Side-chain replacements in a nanobody against a bacterial mRNA interferase

A lone tryptophan on a beta strand was the most distinctive residue of this site on the target, a bacterial mRNA interferase. Around it lay a histidine, several prolines and serines, and a number of positively charged side chains. All the structures and binding changes described here were computed, and none was measured.

Target sequence: MNKPNRNPGQSPSPKRGEIYWVNLDPTVGSEIRKTRPCVVVSLTVINERRRTIVVVPLSSAGTPRPPLVIAIPSAGPGRTARIDQIRSVDKARLAKPHGMLDHADLNTVEHALRTVLGL

Starting nanobody: QVQLVESGGGMVQPGGSLRLSCAASGFTLRSDASHWVRRAPGKGPEWVSVIGGFSGSTYYADSVKGRFTISRDNAKNTLYLQMNSLKPEDTALYYCAKYVFDDRGETEPEAYWGQGTQVTVSS

Co-folded model of the target and the binder:
């Protein structure tokens, strides 16, 4: 089956496992703030159909403390994912792409999300 | 010391091609994402392209997609930007960039840049 045609100059919707810089502001209290790398965790097919996507912010410091703060070295040296800071964001909050998690790190994030969310 | 040195710029006619290089030292390019950014005269910075660290995945701004190709030689620790079908609006100072972010106070981190390499596209 053929995929839908896309104009060469159009950016596709973010895919699950991709990392984008995301403007998280405004926030309240202990919510993670500012523009920082975030990994897209919502399914690619959902991302293609909605204005919002679900992301997990990354941190460049801090000691891993599973399941809330987990190491994801494929996102860069010393990088961790802040699982408890998962949030929905409108695509307008996305700035430049940054990369993609490898499969092992994405699996680690998925496992931590199940634990934190009691699934 | 983290250091980035861009080269390969020059003057070229519309439709021409150039290949930019960025020699990195003080860190390993493969360990993190590396970006190309450009600044046209009198304008702010414009993001151009990124190659992911371990993933090697590539992404481009719409204005250059299909014309520019980012690549990396891990053995030489060198980032490249192949620019084809150049247009006058591609005229800019081109930088390679390594973004870092500082978790203290959760502010957006600085980037390391080189001095840039000038690309001028004119008839």
């Amino acid at each position: 089956m053929n995929k839908p045609n896309r104009n060469p100059g159009q950016s596709p919707s973010p895919k699950r496992g991709e990392i984008y810089w995301v403007n998280l502001d405004p926030t309240v209290g202990s919510e993670i703030r500012k523009t920082r790398p975030c990994v897209v965790v919502s399914l690619t097919v959902i991302n293609e159909r909605r204005r919002t996507i679900v992301v997990v912010p990354l941190s460049s410091a801090g000691t891993p403390r599973p399941p809330l703060v987990i190491a994801i070295p494929s996102a860069g040296p010393g990088r961790t994912a802040r699982i408890d800071q998962i949030r929905s964001v409108d695509k307008a909050r996305l700035a430049k792409p940054h990369g993609m998690l490898d499969h092992a790190d994405l699996n680690t994030v998925e496992h931590a999300l199940r634990t934190v969310l009691g699934l | 010391q983290v250091q980035l040195v861009e080269s390969g710029g020059g003057m070229v006619q519309p439709g021409g091609s150039l290949r930019l290089s960025c020699a990195a030292s003080g860190f390993t390019l493969r360990s993190d994402a590396s970006h190309w950014v450009r600044r046209a005269p009198g304008k702010g910075p414009e993001w151009v392209s990124v190659i992911g660290g371990f993933s090697g995945s590539t992404y481009y701004a719409d204005s250059v997609k299909g014309r520019f190709t980012i690549s990396r030689d891990n053995a030489k620790n060198t980032l490249y930007l192949q620019m084809n079908s150049l247009k006058p609006e591609d005229t800019a100072l081109y930088y390679c960039a390594k973004y870092v972010f500082d978790d203290r106070g959760e502010t957006e981190p600085e980037a390391y840049w080189g001095q840039g390499t000038q690309v001028t596209v004119s008839s």

Numbering runs sequentially along each chain and follows no antibody scheme. Each round began from the baseline, meaning the best design up to that point.

Round 1 combined Tyr59→Thr in the binder's CDR2 loop with Phe101→Leu and Asp103→His in CDR3. Tyr59 had hydrogen-bonded to target Glu18, Phe101 had nestled among target Trp21, Pro37, Leu58, Ser59, Ser60 and Arg79, and Asp103 had formed a salt bridge with target Arg36. In summary, the prediction was a setback. No reliable bound arrangement emerged. Losing aromatic bulk and a charge pair could explain that, but no single replacement could be blamed.

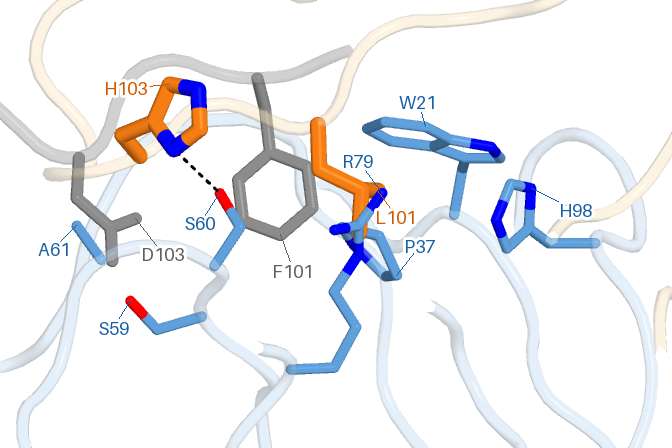
Phe101→Leu and Asp103→His, with old side chains in gray, new ones in orange and target residues, including Trp21, Pro37 and Ser59, in blue. Each close-up shows one of several predicted models, with close polar atoms joined by dashes; the text follows the consensus of the predictions, so the two can differ.

Round 2 tried Thr107→Arg in CDR3, where the threonine had only grazed target Lys34. Relative to the baseline, the replacement seemed to disfavor complex formation in the model. The arginine's contacts remained uncertain, though placing a positive charge near a lysine may have caused repulsion.

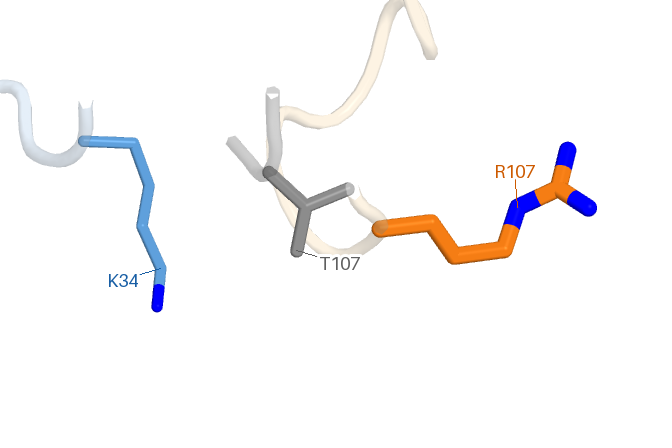
Thr107→Arg beside target Lys34, with the variant laid onto the earlier design's pose.

Round 3 made Tyr99→Glu in CDR3, at a ring that had rested against target Trp21 and Lys96. Predicted binding deteriorated versus the baseline. The variant could not be placed with confidence. Glutamate might in principle pair with the lysine, but it probably could not replace a broad ring lying against tryptophan.

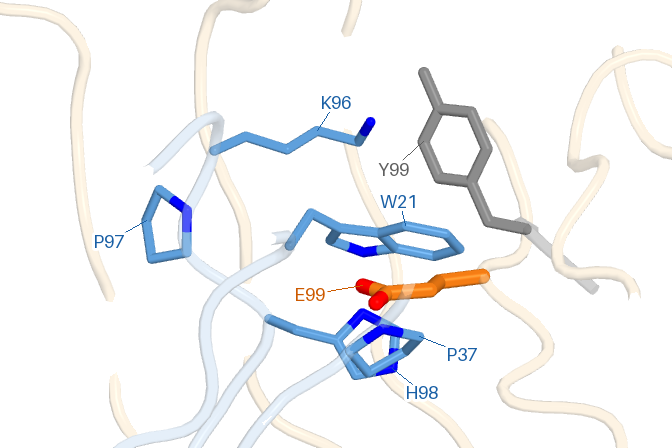
Tyr99→Glu near target Trp21 and Lys96, overlaid on the earlier pose.

Round 4 introduced Phe101→Trp, where the phenylalanine had sat in the pocket bordered by target Trp21, Pro37, Leu58 and Arg79. The computed binding outlook was likely positive, and this became the baseline. Tryptophan kept the same neighbors and the backbone hydrogen bond to target Ser60, while binder Asp32 lost its packing against target Pro77. The larger ring presumably filled the same space more completely.

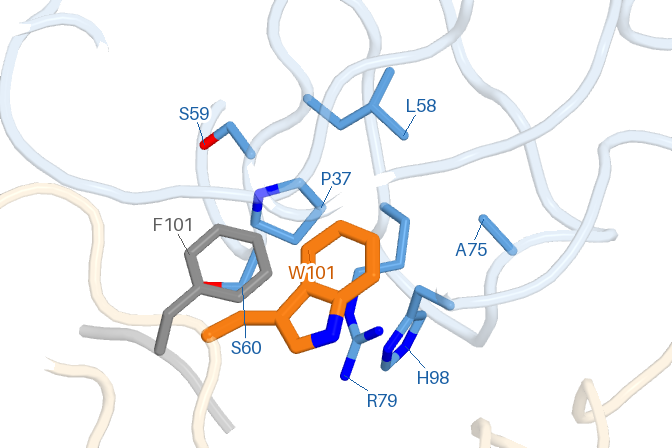
Phe101→Trp among target Pro37, Leu58, Ser60, Arg79 and His98.

Round 5 tested His35→Trp in CDR1. The histidine had leaned on target Lys96 and hydrogen-bonded to target His98. The prediction amounted to a large setback. There was no dependable structure to inspect, but the fused rings may have been too wide to fit against this target strand.

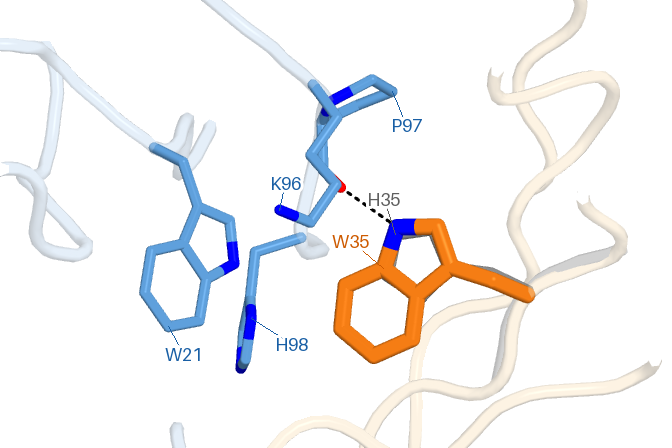
His35→Trp beside target Trp21, Lys96, Pro97 and His98.

Round 6 made Asp32→Tyr in CDR1, where the aspartate had formed a salt bridge with target Arg79 and a hydrogen bond with target His98. Compared with the baseline, the replacement was predicted to disfavor complex formation strongly. Where the tyrosine would sit was unclear. A bulky neutral ring cannot supply the charge pairing, which was a plausible reason for the drop.

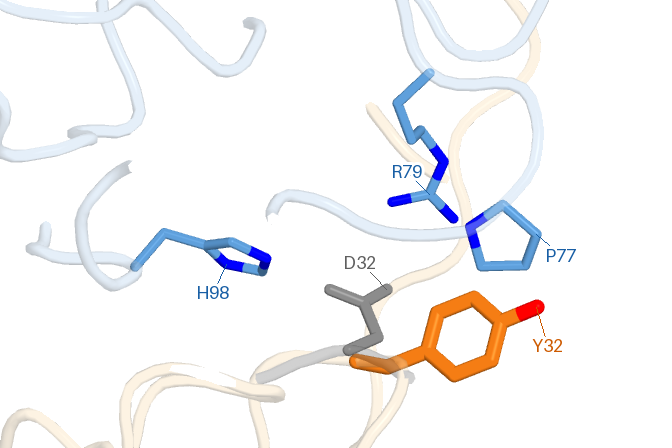
Asp32→Tyr near target Pro77, Arg79 and His98, superimposed on the earlier pose.

Round 7 combined Val50→Gln and Gly52→Leu in CDR2 with Gly105→Asp in CDR3. Val50 had packed against target Pro97 and His98, Gly52 had skimmed target His98 and Gly99, and the Gly105 backbone had hydrogen-bonded to target Lys34. Modelled binding deteriorated sharply versus the baseline. The complex had no well-defined geometry. Crowding between CDR2 and the target strand was one possibility, although the replacements were not tested separately.

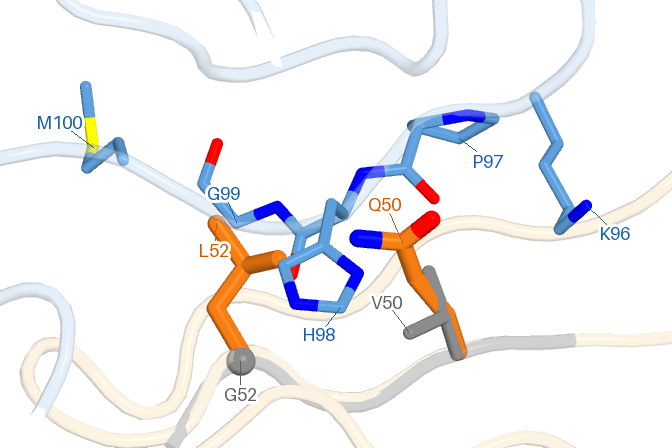
Val50→Gln and Gly52→Leu along target Lys96 to Met100, laid onto the earlier pose.

Round 8 tried Trp101→Leu, at the ring enclosed by target Trp21, Pro37, Leu58 and their neighbors. The predicted outlook for binding was strongly negative. No trustworthy contacts could be read, but tryptophan had outranked both phenylalanine and leucine as single replacements, suggesting that this pocket rewarded a large, flat side chain.

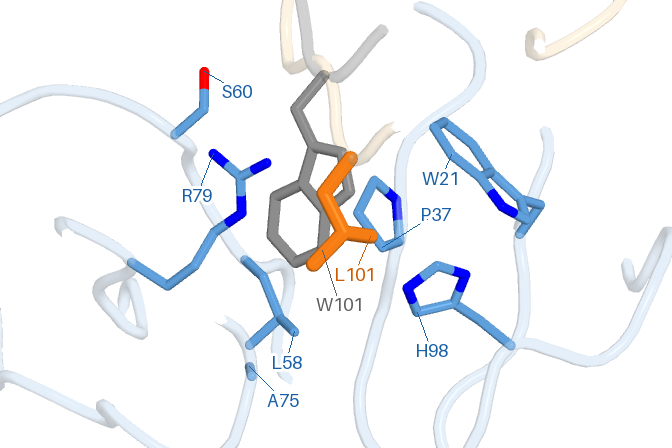
Trp101→Leu among target Trp21, Pro37, Leu58 and Arg79.

Round 9 made Asp102→Ser in CDR3, where the aspartate had only brushed target Arg36. The computed result was an improvement, and the serine was carried forward. It lightly touched target Arg36 and Ser60. Binder Asp103 lost its packing against target Ser59 and its hydrogen bond to the target Ser60 backbone, and within the binder Phe54 no longer rested on position 102. These contacts did not explain the gain.

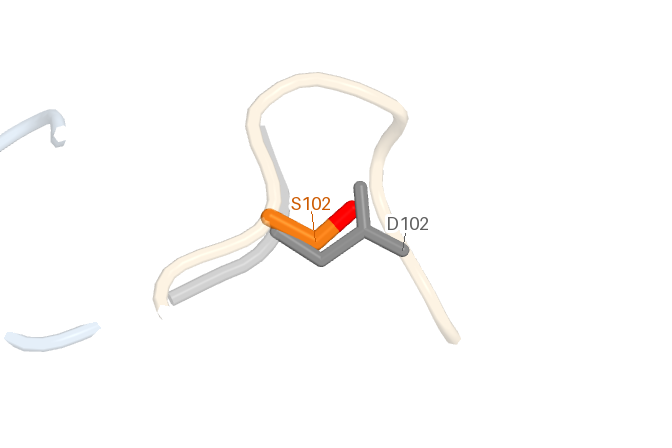
Asp102→Ser, with no target residue close enough to be drawn.

Round 10 tested Gly105→Ser, at a glycine that in this baseline made only glancing contact with target Lys34. Relative to the baseline, serine appeared to disfavor the modelled complex. Its backbone did hydrogen-bond to that lysine, so the contacts offered no explanation. Perhaps the loop preferred a shape that glycine adopts more easily.

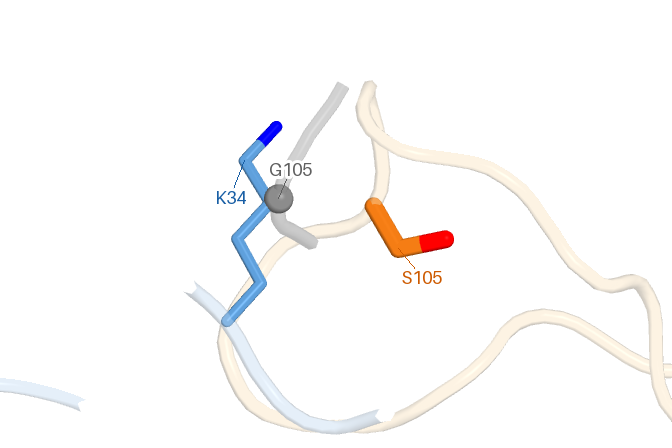
Gly105→Ser beside target Lys34, with the old binder laid onto the new pose.

Round 11 introduced Asp103→Arg. The aspartate had paired with target Arg36 and hydrogen-bonded to target Ser59. Predicted binding fell far below the baseline. No convincing arrangement was found, and the likeliest reading was that a long, positive side chain had turned attraction to the target's arginine into repulsion.

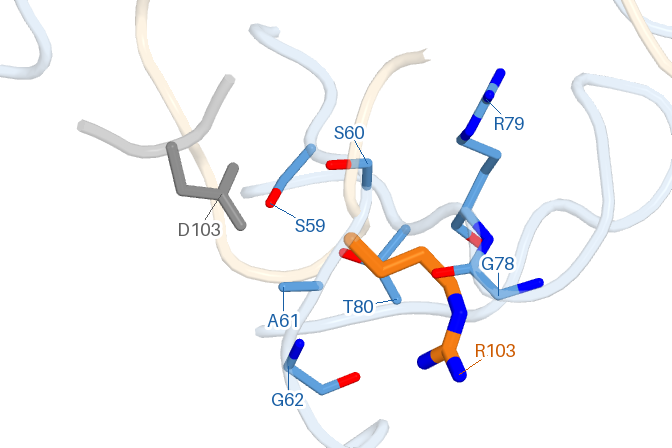
Asp103→Arg near target Ser59, Ser60, Ala61 and Arg79, overlaid on the earlier pose.

Round 12 changed every CDR, with His35→Tyr, Phe54→Tyr and Glu106→Ser. His35 had contacted target Lys96 and His98, Phe54 had lain against target Ser74, and Glu106 had just reached target Lys34 and Thr35. The computed binding outlook was strongly positive, and all three replacements entered the baseline.

Tyr35 packed against target Lys96 and His98 and hydrogen-bonded to target Trp21, His98 and the Pro97 backbone. Tyr54 stayed on target Ser74, while Ser106 made a backbone-to-backbone hydrogen bond with target Thr35. The network around Tyr35 was an attractive explanation, since tyrosine offers both a packing surface and a hydroxyl that can donate and accept hydrogen bonds. Still, the gain belonged to the combination.

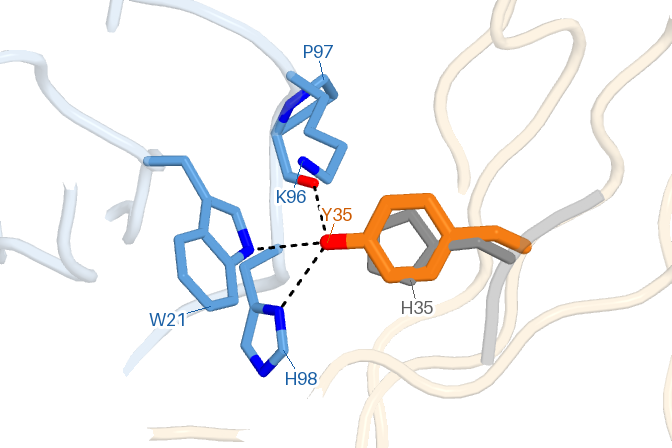
His35→Tyr among target Trp21, Lys96, Pro97 and His98.

Round 13 tried Tyr59→His. The tyrosine had covered target Glu18, Pro97 and Gly99, hydrogen-bonding to the glutamate and the glycine's backbone. Overall, this was a predicted setback. Histidine kept only the bond to Glu18 and the packing against Pro97. Binder Trp101 also lost its backbone bond to target Ser60, although binder Lys98 was no longer close to the similarly charged target Arg79. The smaller ring probably could not span the whole patch.

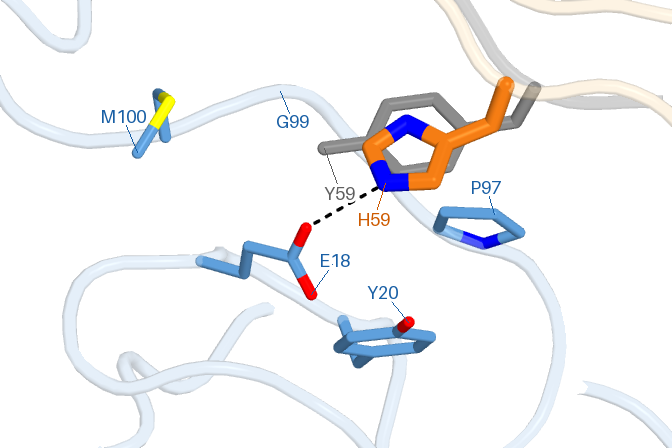
Tyr59→His near target Glu18, Pro97 and Gly99.

Round 14 made Asp32→Thr, at the carboxylate that had engaged target Arg79 and His98. Against the baseline, the model strongly disfavored complex formation. Threonine found no lasting partner, binder Tyr35 stopped packing against target His98, and binder Asp62 lost a hydrogen bond to target Ser11. Renewed packing of binder Asp103 against target Ser59 did not compensate. With both a small and a large neutral residue faring badly here, the negative charge seemed to be what mattered.

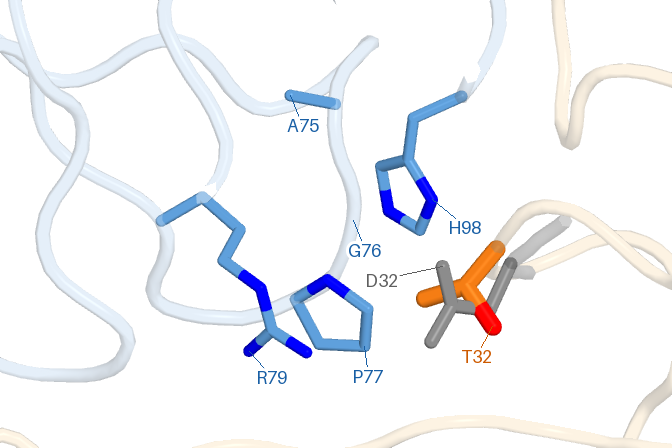
Asp32→Thr near target Pro77, Arg79 and His98.

Round 15 tested Tyr59→Val, again at the ring spanning target Glu18, Pro97 and Gly99. Computed binding deteriorated greatly versus the baseline. Valine touched only Pro97, and the bonds from binder Asp62 to target Ser11 and from binder Trp101 to target Ser60 disappeared, though binder Tyr54 gained contact with target Gly76. Unlike histidine, valine could not hydrogen-bond to the glutamate, which may explain its larger penalty.

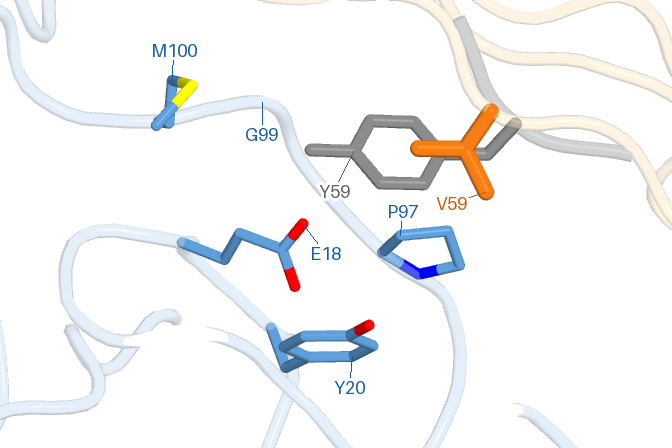
Tyr59→Val near target Glu18, Pro97 and Gly99.

Round 16 introduced Tyr35→Trp, where the tyrosine had linked target Trp21 with the strand from Lys96 to His98. The modelled binding outlook was strongly negative. Tryptophan still lay against Lys96 and His98 but made none of the tyrosine's hydrogen bonds, and binder Trp101 lost its bonds to target Ser60 and His98. As in round 5, extra aromatic bulk appeared to be a poor substitute for a well-placed polar group.

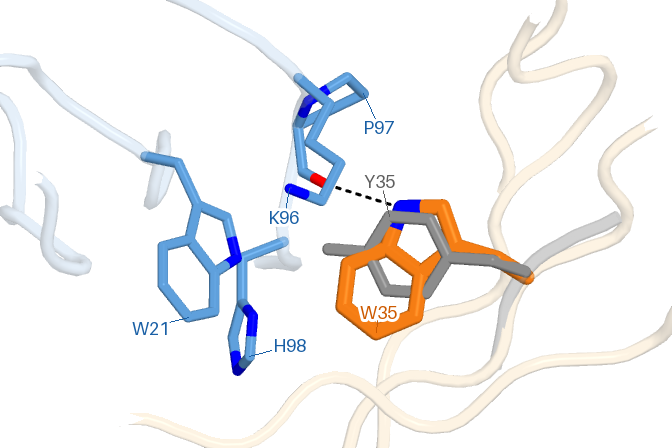
Tyr35→Trp beside target Trp21, Lys96, Pro97 and His98.

Round 17 tried Tyr35→Pro, at the same tyrosine bonded to target Trp21, Pro97 and His98. In short, the prediction was a large setback. Proline made no consistent contact with the target, and binder Pro109 lost its packing against target Thr35. Proline was probably too short to reach across, and it may also have distorted the binder's backbone.

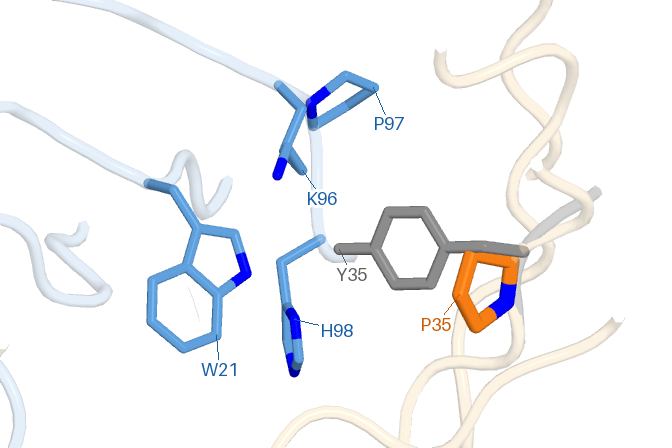
Tyr35→Pro with target Trp21, Lys96, Pro97 and His98.

Round 18 combined Ser31→Tyr and Ala33→Tyr in CDR1 with Tyr99→Phe in CDR3. Ser31 had grazed target Ala75, Gly76 and Pro77, Ala33 had sat against target His98, and Tyr99 had rested on target Trp21 and Lys96. Relative to the baseline, the set was predicted to disfavor complex formation heavily. Its placement on the target was unresolved. A tyrosine may not have fitted where alanine already met the target, but the individual effects could not be separated.

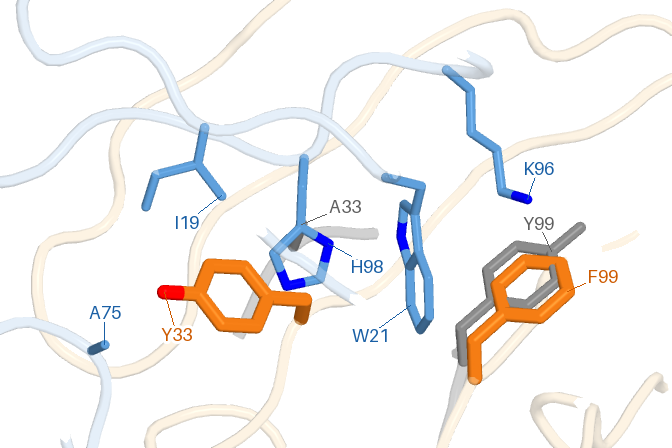
Ala33→Tyr and Tyr99→Phe near target Trp21, Lys96 and His98.

The best design overall was the one from round 12, with predicted binding far better than the start. It carried His35→Tyr, Phe54→Tyr, Phe101→Trp, Asp102→Ser and Glu106→Ser.

Final nanobody: QVQLVESGGGMVQPGGSLRLSCAASGFTLRSDASYWVRRAPGKGPEWVSVIGGYSGSTYYADSVKGRFTISRDNAKNTLYLQMNSLKPEDTALYYCAKYVWSDRGSTEPEAYWGQGTQVTVSS

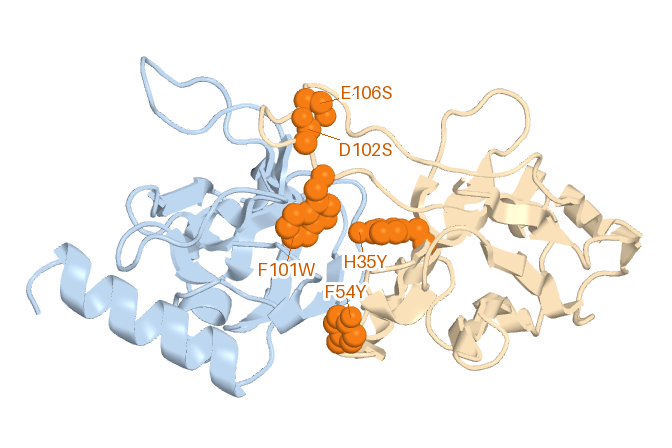
The whole final complex, with the target in pale blue, the binder in pale orange and the side chains that differ from the start as orange spheres.

For this target, the predictions favored aromatic residues matched to their surroundings. Binder position 101 did best with tryptophan, in the pocket by target Trp21, Pro37 and Leu58. Positions 35 and 59 did best with tyrosine, which combined packing with hydrogen bonds, the former to target Trp21 and His98 and the latter to target Glu18 and Gly99. Tyrosine was also preferred to glutamate at position 99. Around these rings, the models favored Asp32 facing target Arg79, and Asp103, which in the final complex hydrogen-bonded to target Arg36 and the loop from Ser59 to Ala61. Serine suited binder position 102 and glycine position 105, while Tyr54 and Ser106 were supported only as part of a combination.

The predictions argued against shrinking the binder's rings at 59 and 101, putting tryptophan or proline at 35, neutralizing 32, or bringing arginine to 103 or 107 near the target's positive charges. More tentatively, since those replacements came in groups, they also favored keeping Ala33, Val50 and Gly52 compact where the binder lay close to target His98.